The target was an RNase P subunit from the TACK group.

Target sequence (possibly a single domain): MFLFNIIEWTCVNKSRRLQKRIAQERVKTLFLNAINYSSSNPEVSRQQLEIIKRILLKFNIRLAYPYKIFFCRKCKSPLLPGMDSKIRIVNKPKLHVKILCLKCGNAYRKFIV

Starting minibinder sequence: QRKEFIRALARRLLRRQRAFRRARRRGEISEAQIQQYKMQLRMGIMYILLLQEGDEEEDEDDDDDDDDDDDD

In silico complex, binder last:
């Protein structure tokens, strides 16, 4: 009983880590597709972002830049950069990218270091 | 050297932003030119953010709600 439970638990954990890695690669591919569709068919691009969001939540995946800018950190809505958000370079007090969500009005900054 | 390259790109984009605002105020640009400029700015900013990606995960990204109203 206990030895079988240990082996089963280990196999489940390996499969889950493999599934998470596969999901991370799928998210990268979906982002490339969303970027490619963003000017020609924004609705398809936003649908890709919704799929990405569901995968991120299911596997508890954290995003890095530049991919973080595709979702508002306050309202969590999918944002096509430059269409659903306003993005600019600002140099006060330090050089940074300023991002404004046009859906909820939240603004945040990413400093350039 | 990598940081200097990223900063140089960002300063170039900042100069383009200023030149664009000046040209727009003078009525020297068409609506098509405005949309092309916005596309170029968006792509440039995403490229800069991509170049910083390697350090972003190591430097806890700031998710704080910081409002900076310098251009409105």
């Amino acid at each position: 009983m206990f030895l079988f439970n240990i082996i089963e638990w280990t196999c489940v954990n390996k499969s889950r880590r493999l599934q998470k890695r596969i999901a991370q690669e799928r998210v990268k591919t979906l982002f490339l597709n969303a970027i490619n569709y963003s000017s020609s068919n924004p609705e398809v691009s936003r649908q890709q972002l919704e799929i990405i969001k569901r995968i991120l939540l299911k596997f508890n995946i954290r995003l890095a830049y530049p991919y973080k800018i595709f979702f508002c950190r306050k309202c969590k809505s999918p944002l096509l950069p430059g269409m659903d958000s306003k993005i600019r370079i600002v140099n006060k007090p330090k050089l940074h990218v300023k991002i404004l969500c046009l859906k909820c009005g939240n603004a945040y900054r990413k400093f350039i270091v | 050297q990598r940081k200097e390259f990223i900063r140089a790109l960002a300063r170039r984009l900042l100069r383009r932003q200023r030149a664009f605002r000046r040209a727009r105020r003078r009525g020297e640009i068409s609506e098509a030119q405005i949309q092309q400029y916005k596309m170029q700015l968006r792509m440039g900013i995403m490229y800069i953010l991509l170049l910083q990606e390697g350090d972003e995960e190591e430097d806890e990204d700031d998710d704080d709600d910081d409002d900076d109203d310098d251009d409105d």

All structures and binding effects described here were computed, not measured.

## Round 1

For the replacements A10V, I45V, E56F and D65E, the predicted binding was far weaker than that of the starting design. The binder shifted, and its Phe56 lay against target Gln24, Val27, Lys28, Ile61 and Leu63, giving up the salt bridge between binder Glu56 and target Lys110. In the binder's second helix, the smaller Val45 no longer reached target Arg88. The new hydrophobic contacts apparently did not compensate, and the starting design was retained.

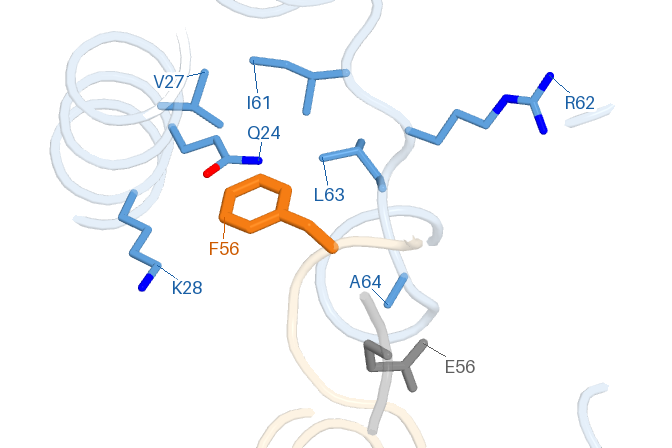
E56F near target Gln24, Lys28 and Leu63, with the old binder overlaid on the new pose, the old side chain gray, the new one orange and target residues blue. The close-ups each come from a single predicted structure, whose polar contacts are dashed; the text goes by what most predictions agree on, which may be fewer bonds.

## Round 2

Were the binder to take on E60A and D61S, the predicted result would be an improvement in binding. Neither original acidic loop residue had held a steady contact. In a shifted pose, binder Ala60 packed against target Ala107, Tyr108 and Arg109 and formed a main-chain hydrogen bond with Ala107, while binder Ser61 bonded through its backbone to target Lys98. Smaller, uncharged side chains may have let the loop settle along this target strand. Both replacements were carried forward.

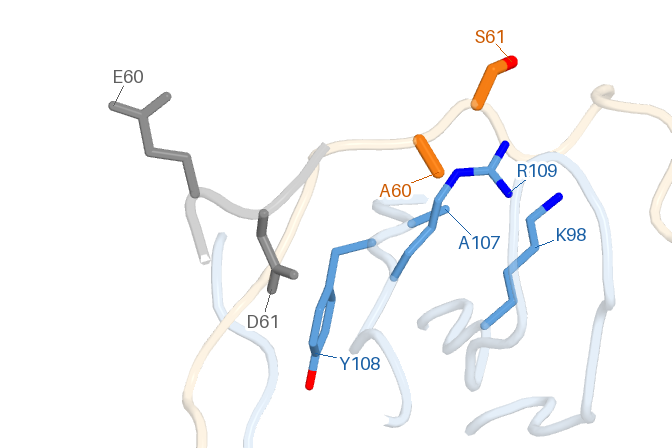
E60A and D61S beside target Lys98 and Ala107 to Arg109, with the old binder overlaid on the new pose.

## Round 3

Following A10R, R11N, E58K and D66S, the target was predicted to be bound far more weakly than by the best design so far. No reliable pose emerged, and the set was discarded. Binder Ala10 and Arg11, in the first helix, had rested on target Leu95, a poor partner for an added charge. Binder Glu58 had lain against target Arg109, which could repel a lysine, and Ser66 could not preserve the salt bridges to target Arg88 and Lys98.

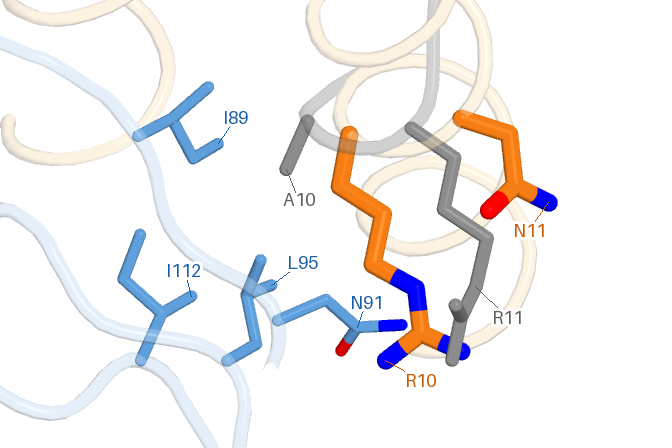
A10R and R11N with target Ile89, Asn91, Leu95 and Ile112.

## Round 4

The pair A10D and E58Q was a large predicted loss for binding and was dropped. The complex could not be modelled with confidence. Binder Asp10 would bring a charge toward hydrophobic target Leu95, and binder Gln58 would remove one beside target Arg109. Rounds 3 and 4 both altered these positions together, so their effects could not be separated.

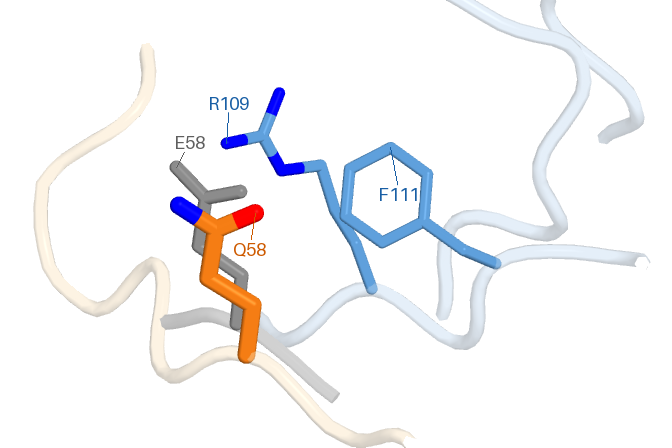
E58Q with target Arg109 and Phe111.

## Round 5

Our calculations indicated that I45L, E58V, D64L and D66F disfavored complex formation, and they were not kept. Binder Leu64 lost the aspartate's salt bridge to target Arg109. Binder Phe66 packed across target Lys86, Arg88, Lys98, Ile99 and Leu100, at the expense of salt bridges to Arg88 and Lys98. Binder Val58 kept its main-chain bond to target Arg109, but Leu45 lost contact with target Arg88. This basic surface may suit acidic partners better than hydrophobic ones.

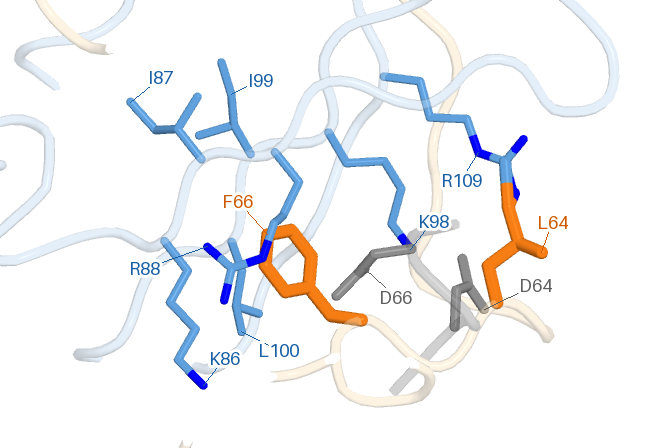
D66F and D64L near target Lys86, Arg88, Lys98 and Arg109, with the old binder overlaid on the new pose.

## Round 6

For Q17E and L49M, the computed verdict was much weaker binding, and neither was adopted. Binder Glu17, in the first helix, kept the hydrogen bond to the backbone of target Ile89 and traded packing for a salt bridge with target Arg88. Binder Met49, in the second, touched the same target residues as the leucine: Tyr65, Pro66, Ile69, Val97 and Lys110. Some neighboring contacts were lost and others gained, but these changes did not readily explain so large a drop.

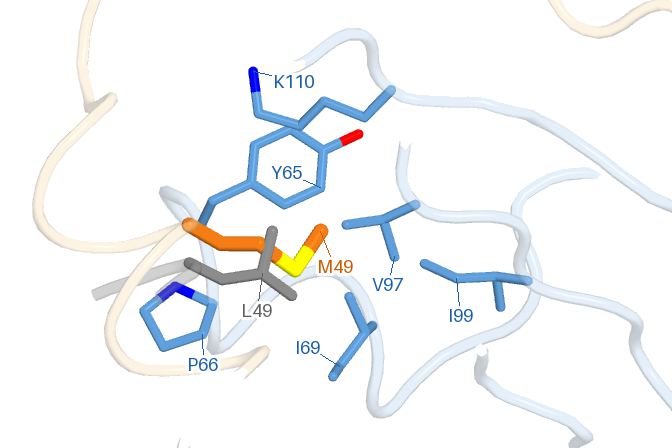
L49M among target Tyr65, Pro66, Ile69, Val97 and Lys110.

## Round 7

Had the binder taken on I6V, L41I, I45N and Q52H, the expected result would have been a large loss of binding. Binder Asn45 gained a hydrogen bond to the backbone of target Ile87 but left Arg88 and Val97. Placing an amide among hydrophobic residues was plausibly costly. Binder His52 bonded to the backbone of target Phe111 instead of Val113, while binder positions 6 and 41 remained peripheral. The set was rejected.

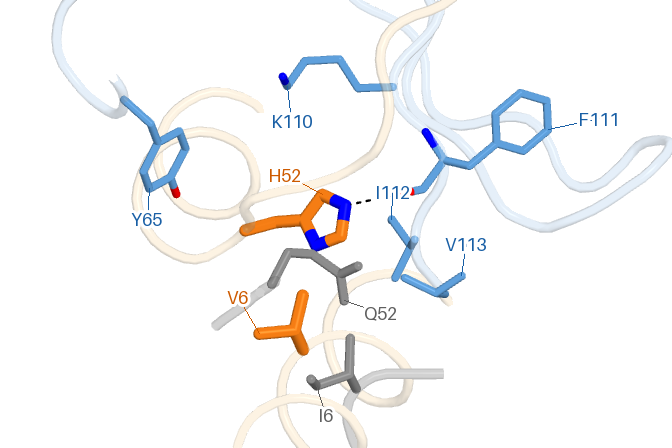
Q52H and I6V with target Tyr65 and Lys110 to Val113.

## Round 8

After A10V, E56M, E58I and D62E, the target was predicted to be bound much less well, so the best design so far stood. Binder Glu56 and Glu58 had made main-chain hydrogen bonds with target Phe111 and Arg109, respectively. In the shifted pose, binder Met56 lay on target Lys28 and Tyr67, and Ile58 on target Gln24 and Lys28. Binder Glu62 lost target Leu100, although Val10 still touched target Leu95. The loop's departure from the strand probably contributed.

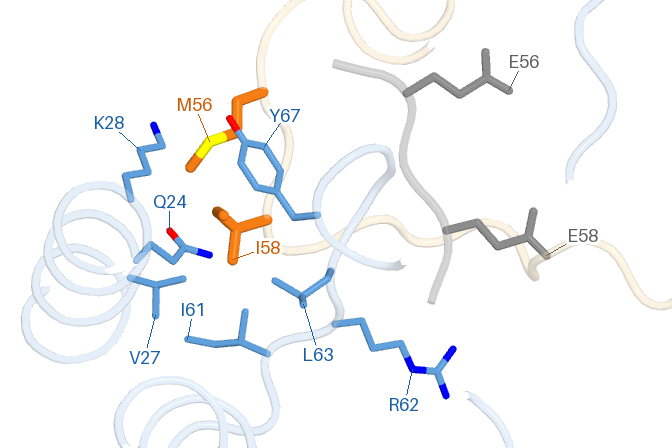
E58I and E56M near target Gln24, Lys28 and Tyr67, with the old binder overlaid on the new pose.

## Round 9

The combination of K3A, L50M, Q52N and E56H was a predicted gain for binding, and all four were carried forward. Binder Asn52, just past the second helix, hydrogen-bonded to the backbones of both target Phe111 and Val113, where the glutamine had bonded only to Val113. The shorter amide may have fitted better. Binder His56 gave up a salt bridge to target Lys94 but kept the main-chain bond to Phe111. Binder Ala3 and Met50 preserved contacts with target Val113 and Pro66, respectively.

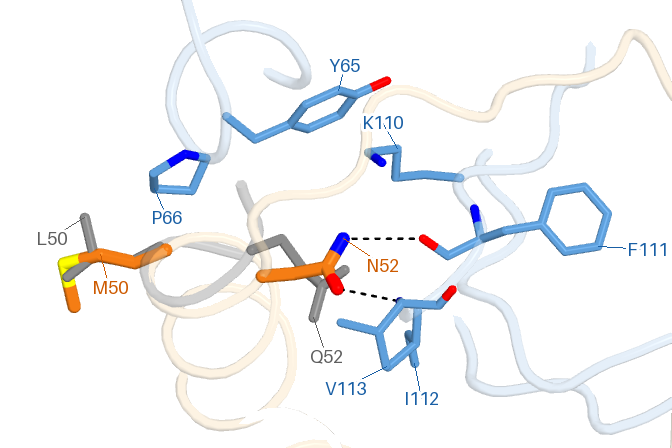
Q52N and L50M with target Tyr65, Pro66 and Lys110 to Val113.

## Round 10

Our calculations indicated that L41I, I45Y, E57Q and S61Y strongly disfavored complex formation, and they were set aside. The pose moved, and binder Tyr45, perhaps too bulky, bonded to the backbone of target Ile87 but lost Arg88 and Val97. Binder Gln57 forfeited the glutamate's salt bridges to target Lys68 and Arg73 and its hydrogen bond to Tyr65. Neither Ile41 nor Tyr61 of the binder held a lasting contact.

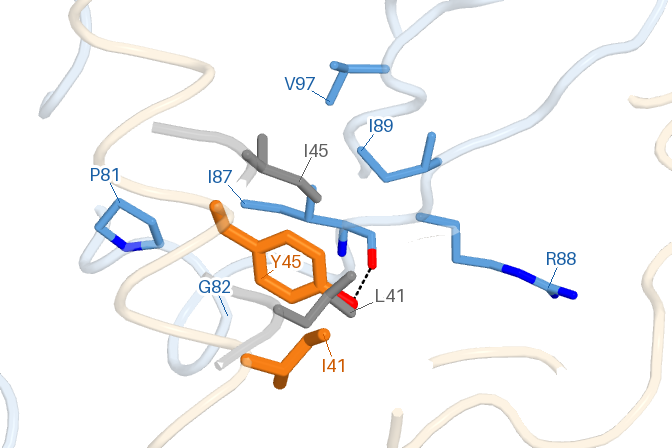
I45Y and L41I near target Ile87, Arg88, Ile89 and Val97.

## Round 11

For A3F, I6V, L49K and D72V, the prediction was far weaker binding, with no dependable pose, and none was retained. Binder Leu49 had sat among target Tyr65, Pro66, Ile69, Val97 and Lys110, where a lysine would probably bury a charge near another positive one. Binder Phe3 also added bulk beside target Val113, whereas binder positions 6 and 72 had made little or no contact.

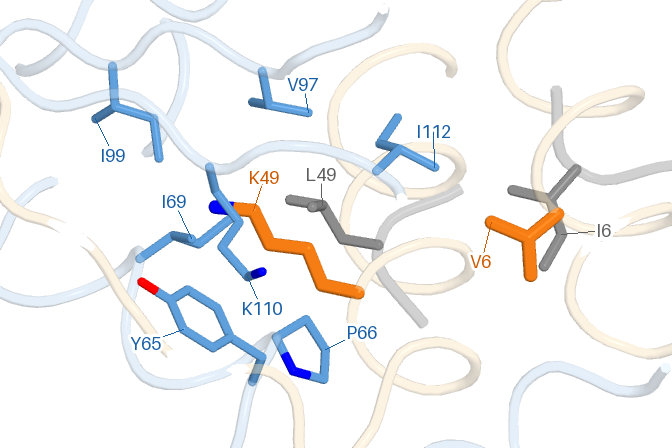
L49K and I6V with target Tyr65, Pro66, Ile69, Val97, Lys110 and Ile112.

## Round 12

Were the binder to carry L49Y, H56I, D59Q and D66I, the modelled result would be a loss of binding. Binder Tyr49 kept most of the leucine's partners, exchanging target Val97 for Ile99, and binder Ile56 maintained the main-chain bond to target Phe111. However, binder Gln59 and Ile66 lost salt bridges to target Arg73 and Arg88, respectively. Reduced charge pairing may have contributed, and the set was not adopted.

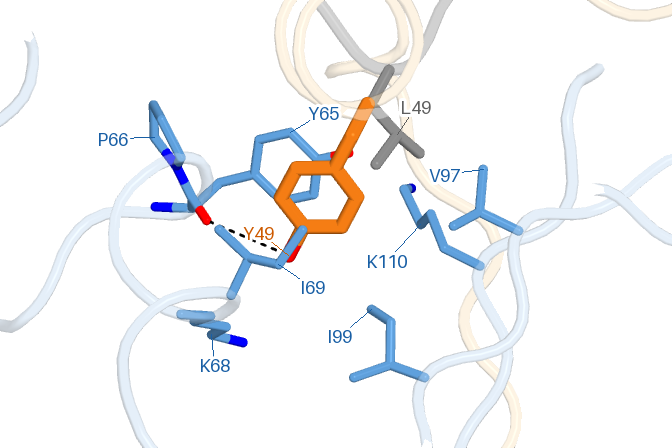
L49Y among target Tyr65, Pro66, Ile69, Val97, Ile99 and Lys110.

## Round 13

Following R21F, R42S, D62M and D66E, the target was predicted to be bound about as well as by the best design so far, which was retained. In the first helix, binder Phe21 replaced a like-charge approach to target Arg88 with packing. In the second, Ser42 hydrogen-bonded to the backbone of target Gly82 instead of Pro81. Binder Met62 and Glu66 lost target Leu100 and Arg88, respectively, so gains and losses may have cancelled.

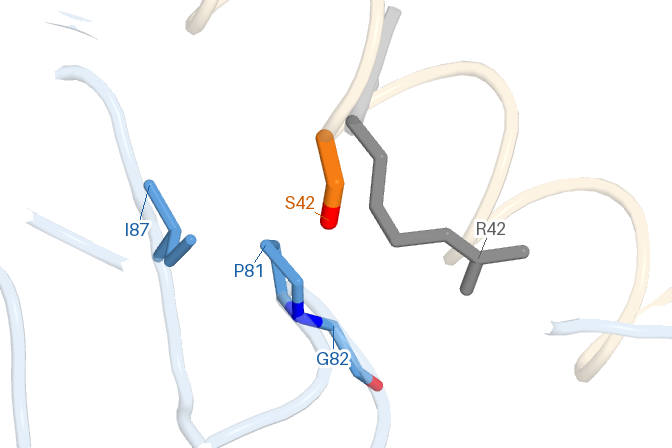
R42S with target Pro81, Gly82 and Ile87.

## Round 14

The pair G54H and E57D was a computed loss for binding and was discarded. Binder His54 kept the glycine's backbone bond to target Lys110, but binder Asp57 lost the salt bridges to target Lys68 and Arg73 and only grazed Tyr65. Binder His56 also detached from target Phe111. The shorter acid, the loss of a flexible glycine, or both may have displaced the loop.

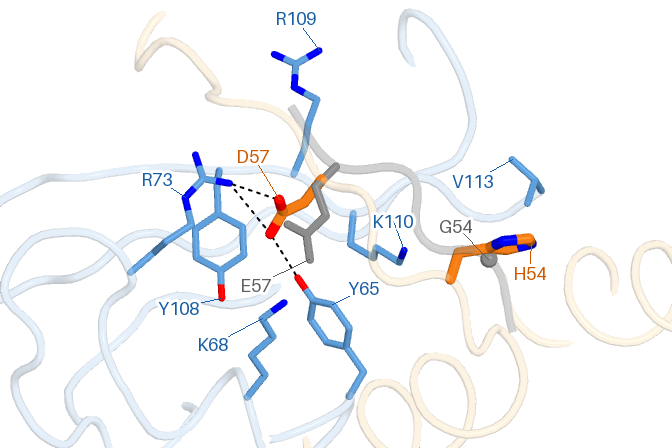
E57D and G54H near target Tyr65, Lys68, Arg73 and Lys110.

## Round 15

Our calculations indicated that A3K, A8S, I48V and S61D were roughly neutral toward complex formation, and they were not carried forward. Binder Lys3 and Val48 still packed against target Val113 and Ile112, respectively, and Ser8, like the alanine, stayed off the target. Binder Asp61 lost the backbone bond to target Lys98. Since positions 3 and 61 had reverted to their starting residues, K3A and D61S seemed inessential to the earlier gains.

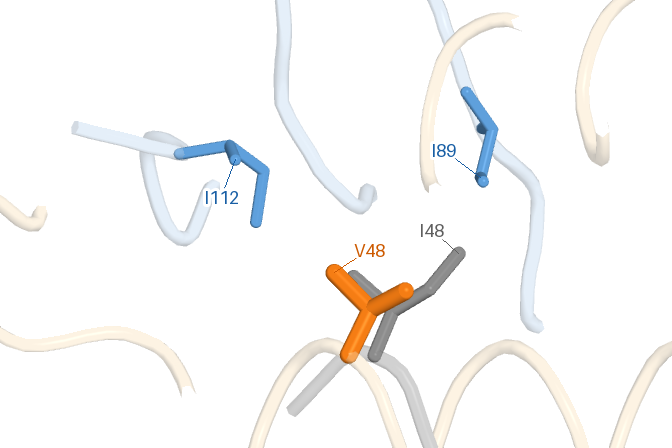
I48V with target Ile89 and Ile112.

## Round 16

For R42V, M46Q, D62M and D66N, predicted binding was essentially unchanged, and the best design so far remained in place. Binder Val42 touched only target Pro81, without the arginine's hydrogen bond, and binder Gln46 kept target Pro66 but lost Phe70. Binder Met62 packed on target Leu100 and Gly105, while Asn66 gave up the salt bridge to target Arg88. As in round 13, that bridge appeared dispensable.

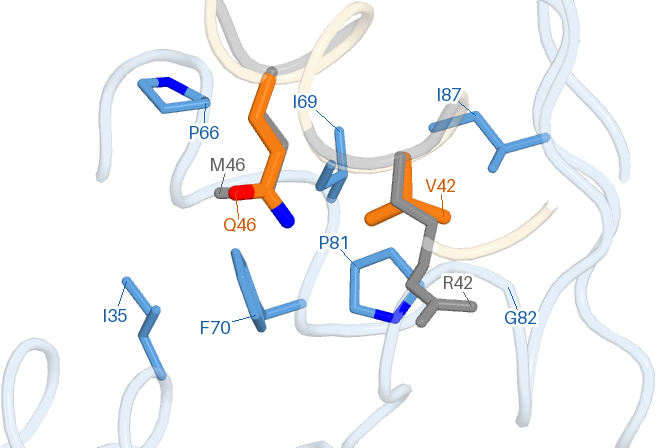
R42V and M46Q near target Pro66, Phe70, Pro81 and Gly82.

## Round 17

Had the binder taken on R42L, E53P, E57D and D62A, the expected result would have been improved binding. Binder Pro53 packed against target Val113, where the glutamate had no steady partner. Unlike in round 14, binder Asp57 held target Tyr65, Lys68 and Arg73, perhaps because proline stiffened the loop or Gly54 was preserved. Binder Leu42 kept only target Pro81, but nearby Met46 gained target Ile35 and Tyr67. Binder Ala62 just brushed target Leu100. All four were carried forward.

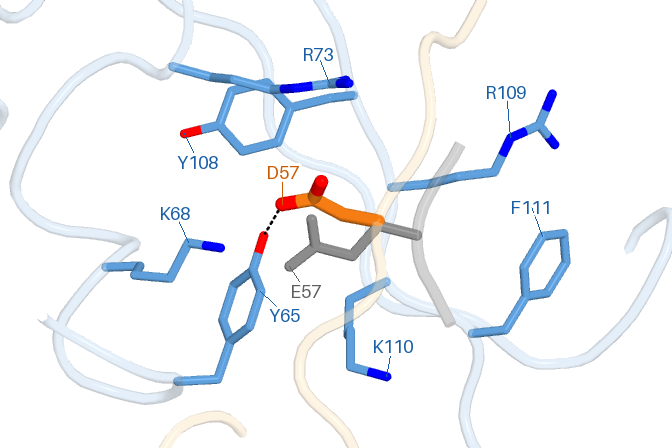
E57D with target Tyr65, Lys68 and Arg73.

## Round 18

Following R7H, L41Y, G54N and D66Y, the target was predicted to be bound less well, and the set was rejected. In the first helix, binder His7 kept target Leu95 but lost Val113, bonding to the backbone of Ile112 instead. Binder Tyr66 exchanged salt bridges with target Arg88 and Lys98 for packing on Lys92. New hydrogen bonds from binder Tyr41 to target Ile89 and from binder Asn54 to target Lys110 apparently did not offset the losses.

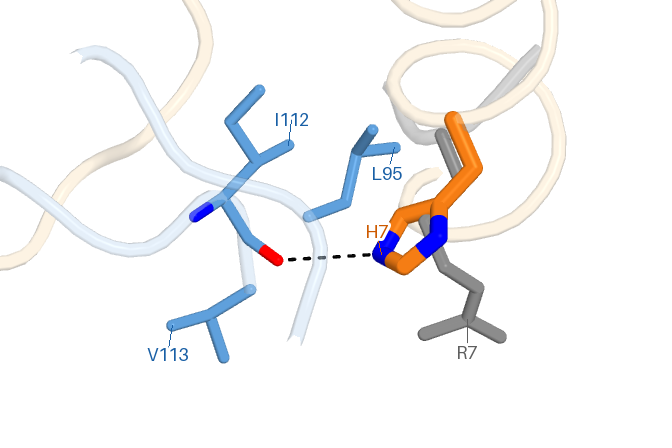
R7H with target Leu95, Ile112 and Val113.

## Overall best design

The best design came from round 17 and combined the replacements of rounds 2, 9 and 17. Its interface was modelled with confidence, and its predicted binding was far better than that of the starting design.

Final sequence: QRAEFIRALARRLLRRQRAFRRARRRGEISEAQIQQYKMQLLMGIMYILMLNPGDHDEDASADDDDDDDDDD

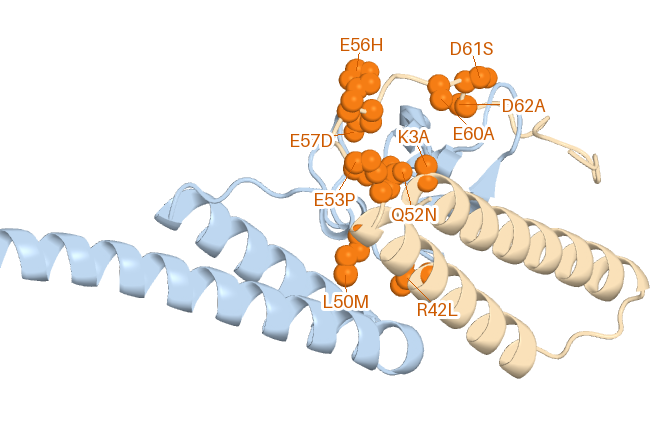
The final complex, with the target pale blue, the binder pale orange and side chains that differ from the start as orange spheres.

## What the predictions favored

Replacements were always made in groups, so preferences at individual positions remained inferences.

In the helices, the predictions favored closely fitting nonpolar side chains: binder Ala10 against target Leu95, Ile45 against target Ile87 to Ile89 and Val97, and Leu49 against target Tyr65, Pro66 and Val97. Every set that altered one of these three fared worse, even when the replacement was conservative. Binder Arg7 and Gln17 added hydrogen bonds to the backbones of target Val113 and Ile89, respectively, whereas binder positions 3, 42 and 48 tolerated some variation.

In the loop, the predictions favored a chain running along target Ala107 to Val113, with a short amide at binder position 52, proline at 53, glycine at 54, a small residue at 60 and main-chain bonds from 58 and 60. They also favored acids at binder positions 57 to 59, facing target Lys68, Arg73 and Arg109, while the acid at 66 was less critical. They disfavored charges at binder positions 10 and 49, polar or bulky residues at 45, and trading several loop acids for hydrophobic residues, particularly when the loop then left the target strand.